Designing a minibinder for a Bradyrhizobium response regulator

The surface the binder covers on this response regulator from Bradyrhizobium is a largely nonpolar patch between a helix and a β-strand, bordered by loops and a few charged side chains. The starting design, a 71-residue minibinder, lays its first helix across the patch and pairs its second strand with the target's strand.

Target sequence, possibly one domain of the protein: MSGAVRVLVVEDEALICTSIEDAVVKSGFEACSVDSGEAALSTFLDGREGCRALLTEVNLGDGISGWGLARQIREITPNFPVVYMTSASAPD

Starting design: NEESEEEKENKKIMLGLKKAVKEILKNRAKKKGDEEEAKEIDSLVEKLKKKEKGTVRLKLSDGFSVIIEQP

The predicted pose of the binder on its target:
């Protein structure tokens, strides 16, 4: 139905996720959101949603980090567009 | 042509992601009511617009970061 590009959004806090989704939609995309790295990887590998970019929080709890998620996706689809968001990985 | 259709589409997608990042950062500053952070974001957005290749890191003074990897 929509011709908009879908972005896989990975954020484990629901209110933050909703805020990110709103920003993504306002920018002309559709958002496919999940709350863990494992769910994100499963969604990517399934391929049913047709996501063409990743927007991920780095710290996703005990599972796959946003870094690890992007690495695995790019092993399959090189140059997959990725944006990371983090408060925890800043060296300062 | 040296650039594939996939690469052209990825660049188009990345431009849209930069817009989304701007919205995310502005909404964050607005929710906090932080006027100083709002000015910081304007500067960071200009940096983001100017850099068309490589990795861009936008770091706010409170430690929040956005990292954009451009192929």
């Amino acid at each position: 139905m929509s011709g908009a590009v879908r972005v896989l959004v990975v954020e484990d806090e629901a209110l933050i996720c909703t805020s990110i989704e709103d920003a993504v939609v306002k920018s002309g995309f559709e958002a496919c959101s999940v709350d863990s790295g494992e769910a994100a990887l499963s969604t990517f590998l399934d391929g049913r949603e047709g996501c063409r970019a990743l927007l991920t929080e780095v710290n996703l709890g005990d599972g796959i980090s946003g870094w690890g998620l992007a690495r695995q996706i790019r092993e399959i689809t090189p140059n997959f567009p990725v944006v990371y968001m983090t408060s925890a990985s800043a060296p300062d | 042509n040296e650039e594939s259709e996939e690469e052209k589409e990825n660049k188009k997608i990345m431009l849209g992601l930069k817009k989304a990042v701007k919205e995310i950062l502005k909404n964050r500053a607005k929710k906090k009511g932080d006027e100083e952070e709002a000015k910081e974001i304007d500067s960071l957005v200009e940096k983001l617009k100017k850099k068309e290749k490589g990795t861009v890191r936008l770091k706010l003074s409170d430690g929040f970061s956005v990292i954009i990897e451009q192929p």

From the binder's first helix, I13, L17, A20 and I24 rest against target residues including V5, V7, I20, V24, F29 and V83. The binder's second strand forms backbone hydrogen bonds with the target's V82, Y84 and T86.

Every structure and every effect on binding described here comes from computation, not experiment. Mutations are always in the binder, and each variant is built on and compared with the working design, the best one so far.

1. The first variant combines E23Y, K59N and I67F. In the first helix, E23 lies against the target's A23 and forms a salt bridge with its K26. In the strands, K59 grazes target residues A90 to D92, and I67 rests on the target's W67 and Y84. According to the prediction, the binder becomes no better or worse at holding the target, so the mutations are dropped. Tyrosine and phenylalanine keep their predecessors' neighbors, asparagine makes no lasting contact, and the salt bridge goes, along with binder E69's backbone bond to target V82. Small gains and losses may cancel.

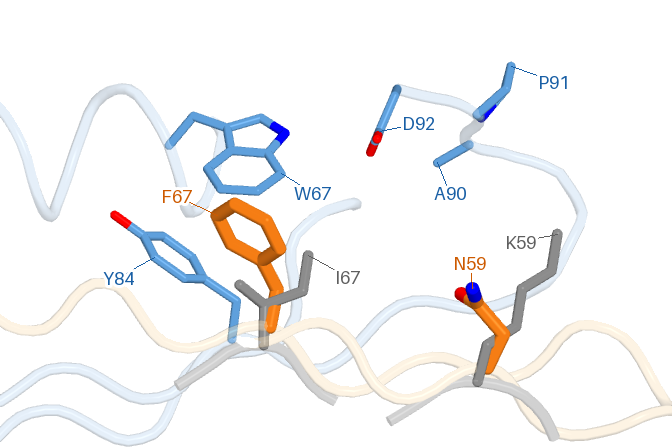
I67F and K59N near target W67, Y84 and A90 to D92, with old side chains in gray, new ones in orange and target residues in blue. Only one of the repeated predictions is pictured each time, with dashes for its possible hydrogen bonds; some don't hold up in repeat predictions, and the text doesn't count them.

2. K19R alters a first-helix lysine that only brushes the target's S27. Following this mutation, the target is predicted to be bound about as well as by the working design, which stays. Arginine hydrogen-bonds to the backbone of S27, but a bond at the rim competes with water and probably adds little.

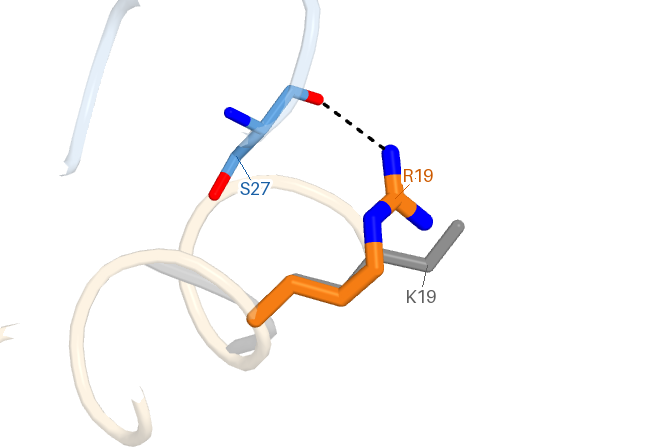
K19R beside target S27.

3. R57K changes a first-strand arginine that has no lasting contact with the target. The computed effect is negligible, and arginine stays. Lysine keeps the positive charge and just reaches the target's P91, so the interface hardly changes.

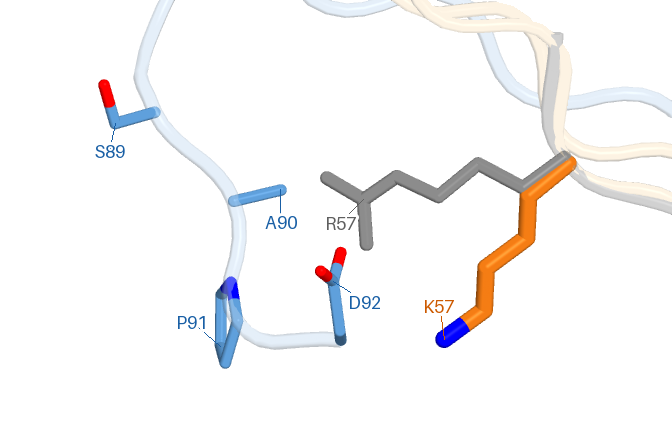
R57K with target residues S89 to D92.

4. E23D shortens the glutamate that pairs with the target's K26. The prediction leaves the binder about as good at holding the target, and the mutation is set aside. Aspartate only skims target A23, K26 and S27, while binder F64 picks up target S87. The lost salt bridge seems to have been worth little.

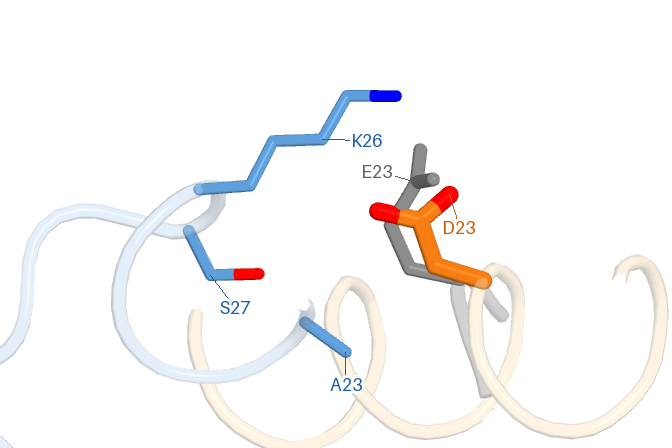
E23D with target A23, K26 and S27.

5. S65V falls in the second strand, where serine's backbone bonds to that of the target's T86. After the change, the target is expected to be held as well as before, so serine remains. Valine, a good strand former, keeps the bond and adds side-chain contact with T86. The backbone probably does the work here.

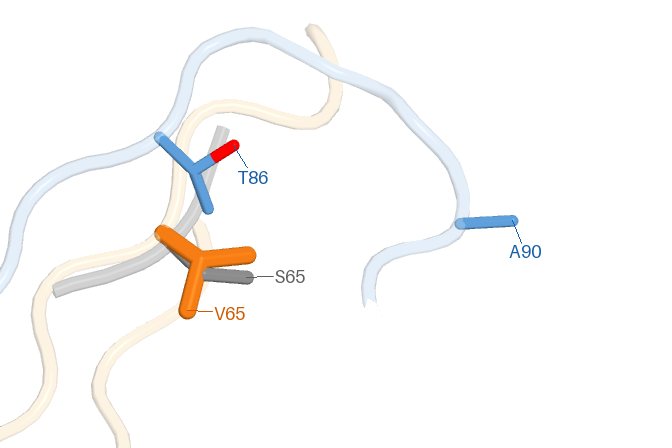
S65V with target T86 and A90.

6. E6D trims a glutamate early in the first helix that grazes the target's T77. It has no appreciable effect on modelled binding and is not kept. Aspartate loses the steady touch of the target, but there was little to lose.

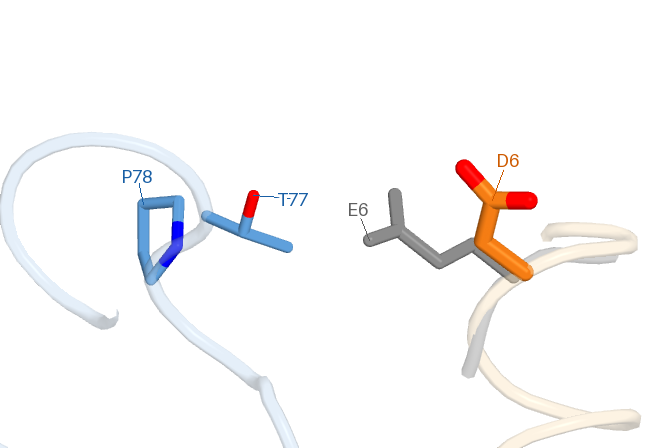
E6D near target T77 and P78.

7. E6I replaces the same glutamate, at the fringe by target T77, with a nonpolar residue. According to the prediction, the binder holds the target neither better nor worse, and E6 stays. Isoleucine finds no lasting partner, although binder F64 again gains target S87. Position 6 appears too peripheral for its chemistry to count.

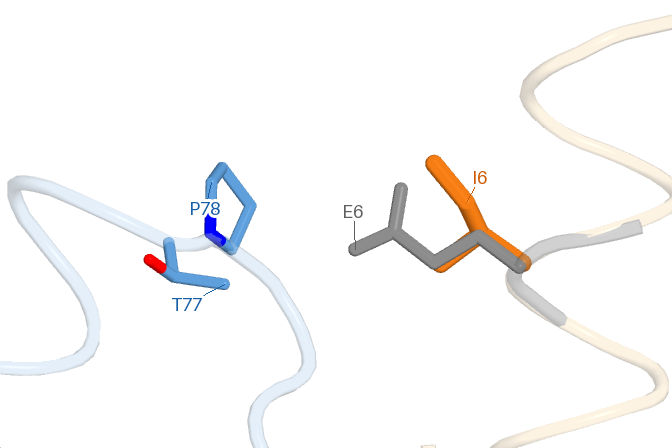
E6I near target T77 and P78.

8. This variant joins K19H, R57I and E69R. K19 brushes the target's S27, and R57 has no steady partner. E69, in the second strand, forms a salt bridge with target R74, bonds to the backbone of V82 and lies against Y84. The target is predicted to be bound about as well as by the working design, and none of the mutations is retained. Histidine contacts and hydrogen-bonds to S27, isoleucine stays clear, and the new arginine only skims target W67, R74 and Y84. Binder I24 also leaves target M85. Putting a positive charge by R74 might be expected to hurt; the histidine may compensate, but the effects cannot be separated.

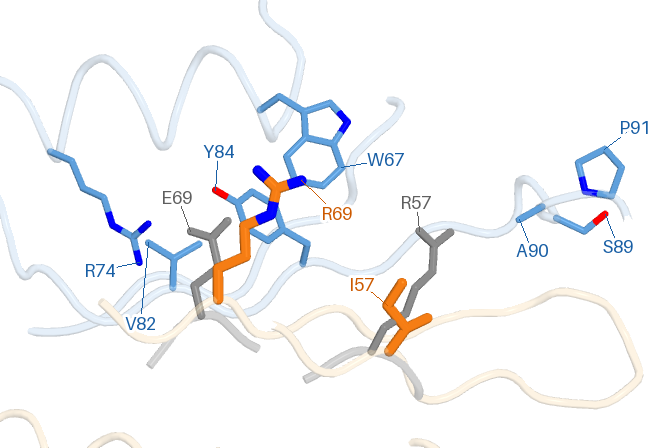
E69R and R57I with target residues including W67, R74, V82 and Y84.

9. G16M, E23Y and V66E come together. G16, in the first helix, lightly touches the target's S27 and F29, and E23 pairs with its K26. V66, in the second strand, grazes target V83 to M85. The computed effect is strongly unfavorable, and the variant is discarded. No reliable bound arrangement emerges, so new contacts cannot be read. Because E23Y was tolerated in variant 1, suspicion falls on the others: methionine may not fit where glycine sat, and glutamate may bury a charge.

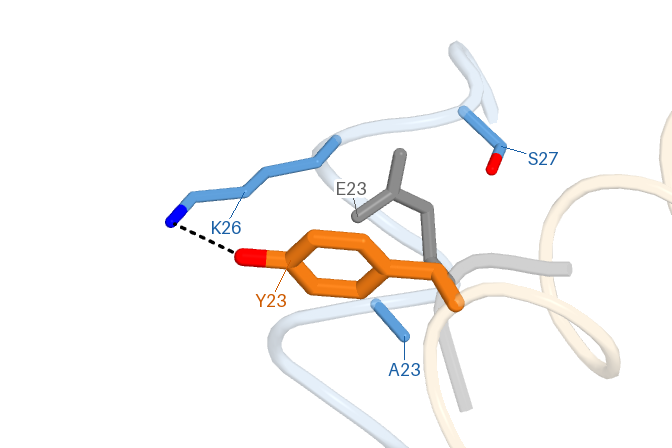
E23Y with target A23, K26 and S27.

10. I13M, V21D and I24V all lie in the first helix. I13 nestles among the target's V5, F29, R52 and P81, V21 brushes its V83, and I24 meets its I20, A23 and M85. The prediction makes the binder far worse at holding the target, and the working design stands. The model cannot place this variant with confidence. A charged aspartate on the helix's nonpolar face is a plausible cause, though reshaping the isoleucines could also contribute.

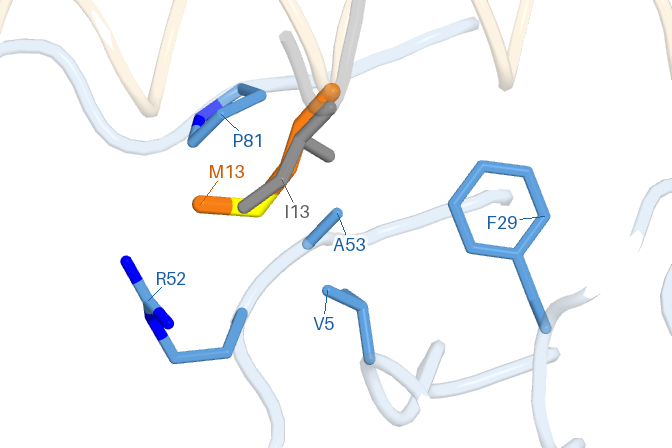
I13M with target V5, F29, R52, A53 and P81.

11. M14Y replaces a first-helix methionine that rests on the target's P81. Following this mutation, the target is predicted to be bound better, and the variant becomes the working design. Tyrosine keeps P81 and hydrogen-bonds to target R74 and the backbone of V82. Binder E69 gains a backbone hydrogen bond to R74, while binder I13 and I24 lose target F29 and M85, respectively. The likely advantage is that the ring covers the proline while its hydroxyl reaches polar partners that methionine does not engage.

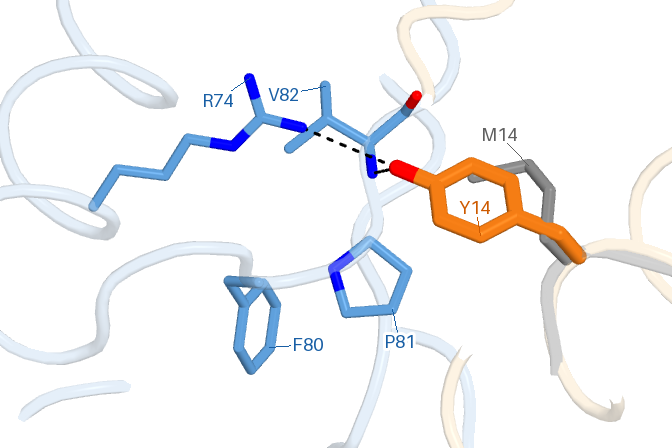
M14Y with target R74, F80, P81 and V82.

12. E9F removes a first-helix glutamate that forms a salt bridge with the target's R52. The modelled effect is neutral, so the working design keeps E9. Phenylalanine lies against target V5 and R52, apparently trading charge pairing for nonpolar contact of similar value.

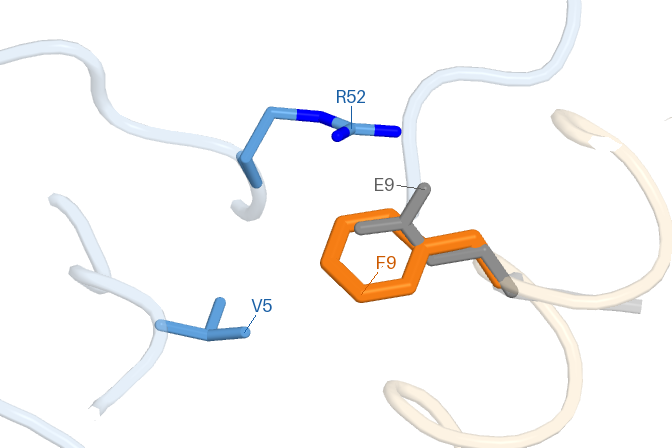
E9F with target V5 and R52.

13. K31N alters a lysine late in the first helix with no steady target contact. According to the prediction, the binder's hold is about the same, and lysine stays. Asparagine makes no lasting contact either. The distant salt bridge between binder E9 and target R52 disappears, for no evident reason.

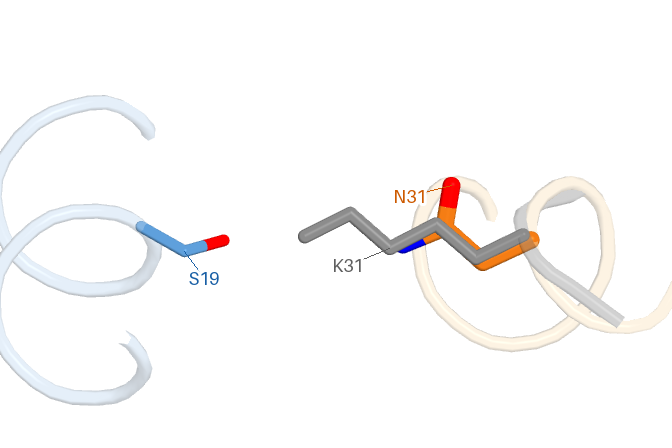
K31N with target S19.

14. F64M replaces a second-strand phenylalanine that lies on the target's M85 and T86. The target is now expected to be bound worse than by the working design, so F64 remains. Methionine keeps M85 but loses T86, and binder E69's backbone bond to target V82 goes too. A broad, rigid ring probably covers this spot and steadies the strand pairing better than a flexible chain.

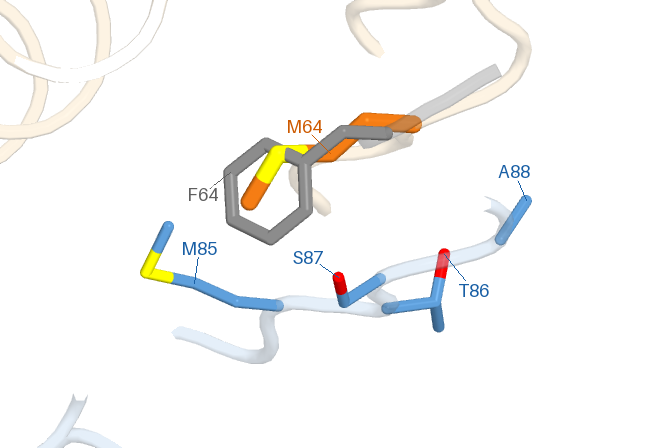
F64M with target residues M85 to A88.

15. E2L, E40K and E69D are made together. E2, in the opening loop, and E40, in the second helix, have no steady target contact. E69 engages the target's R74, V82 and Y84. The computed effect is favorable, and all of these mutations enter the working design. Leucine and lysine stay clear of the target. Aspartate keeps the salt bridge and backbone bond with R74 and the pairing with V82, but gives up Y84. A shorter acid may hold R74 with less loss of freedom, or the reduced negative charge elsewhere may help. The contacts do not explain the gain, and no mutation is tested alone.

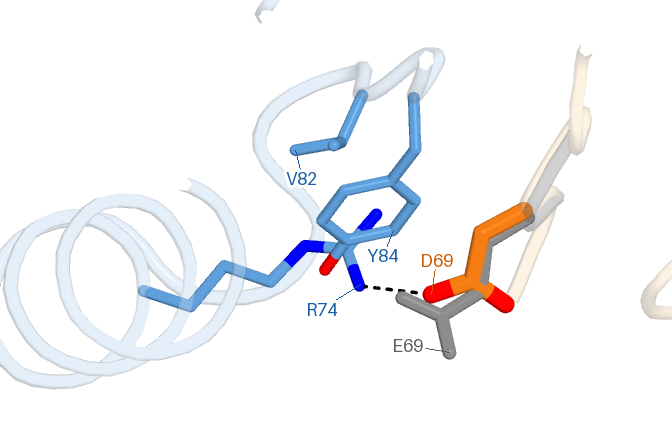
E69D with target R74, V82 and Y84.

16. S65T adds a methyl group to the serine paired with the target's T86. The prediction has the binder holding the target about equally well, and serine is retained. Threonine preserves the backbone bond, as valine did, again suggesting that this side chain matters little.

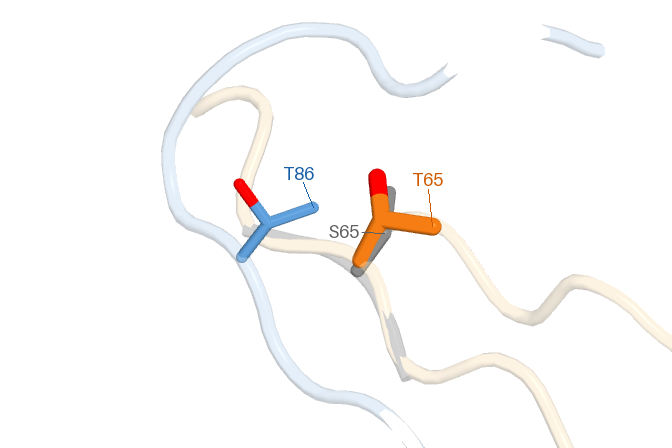
S65T beside target T86.

17. This variant combines E23I, E52S and S65T. E23 contacts the target's A23 and K26, E52 sits in a loop without a steady partner, and S65 pairs with target T86. The target is predicted to be held as well as before, and the working design is unchanged. Isoleucine touches only target A23, the new serine stays clear, and threonine keeps the backbone bond. The salt bridges to target K26 and R52 both vanish, suggesting that neither is essential.

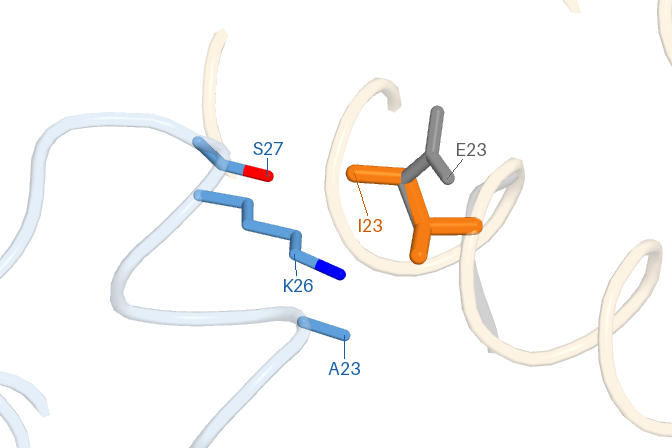
E23I with target A23, K26 and S27.

18. E23A cuts the glutamate facing the target's A23 and K26 back to a methyl group. It makes no real difference to computed binding, so glutamate stays. The alanine still touches the target's A23 but not K26, and binder L17 loses target A53. This edge position seems to accept many sizes and chemistries.

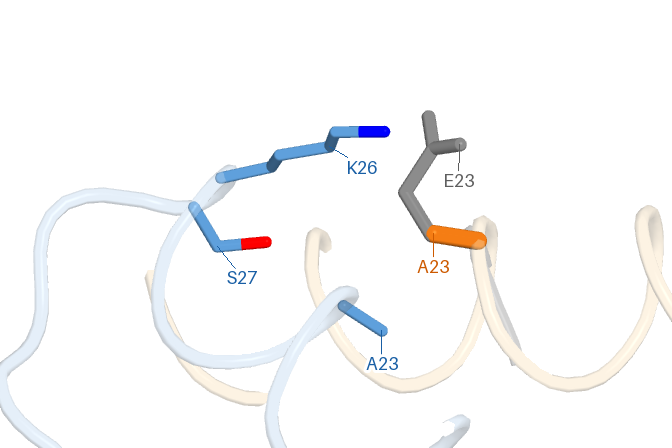
E23A with target A23, K26 and S27.

The best design overall is variant 15, which carries E2L, M14Y, E40K and E69D. It is predicted to bind far better than the starting design, and its interface is modelled with confidence.

Final design: NLESEEEKENKKIYLGLKKAVKEILKNRAKKKGDEEEAKKIDSLVEKLKKKEKGTVRLKLSDGFSVIIDQP

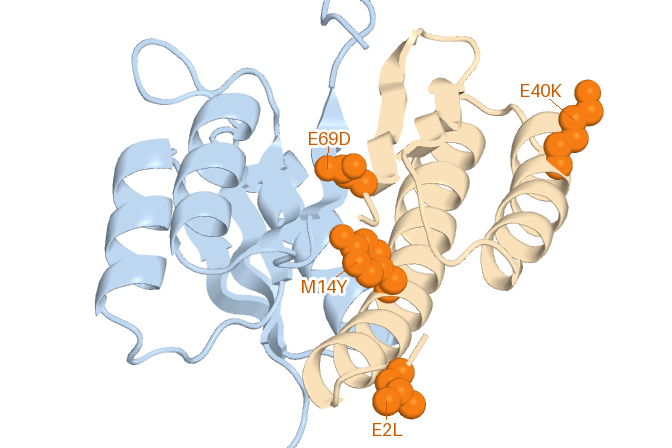
The final complex, with the target in pale blue, the binder in pale orange and side chains that differ from the start as orange spheres.

Against this target, the predictions favor a helix with a nonpolar face, formed by binder I13, L17, A20 and I24, beside a strand that pairs with target V82, Y84 and T86. The clearest preferences are tyrosine at binder position 14, covering target P81 and bonding to R74 and V82, and phenylalanine over methionine at 64, against target M85. The strand's I67 and I68 supply further nonpolar contact. Aspartate at 69 suits target R74, though its own contribution is unproven.

Binder positions 6, 9, 19, 23, 31, 57 and 65 tolerate the substitutions tried, and extra contacts at the rim bring no clear predicted gain. The predictions argue against giving up the ring at 64. More tentatively, since these changes come only in combination, they argue against acidic residues at 21 or 66, bulk at 16, and reshaping the isoleucines at 13 and 24.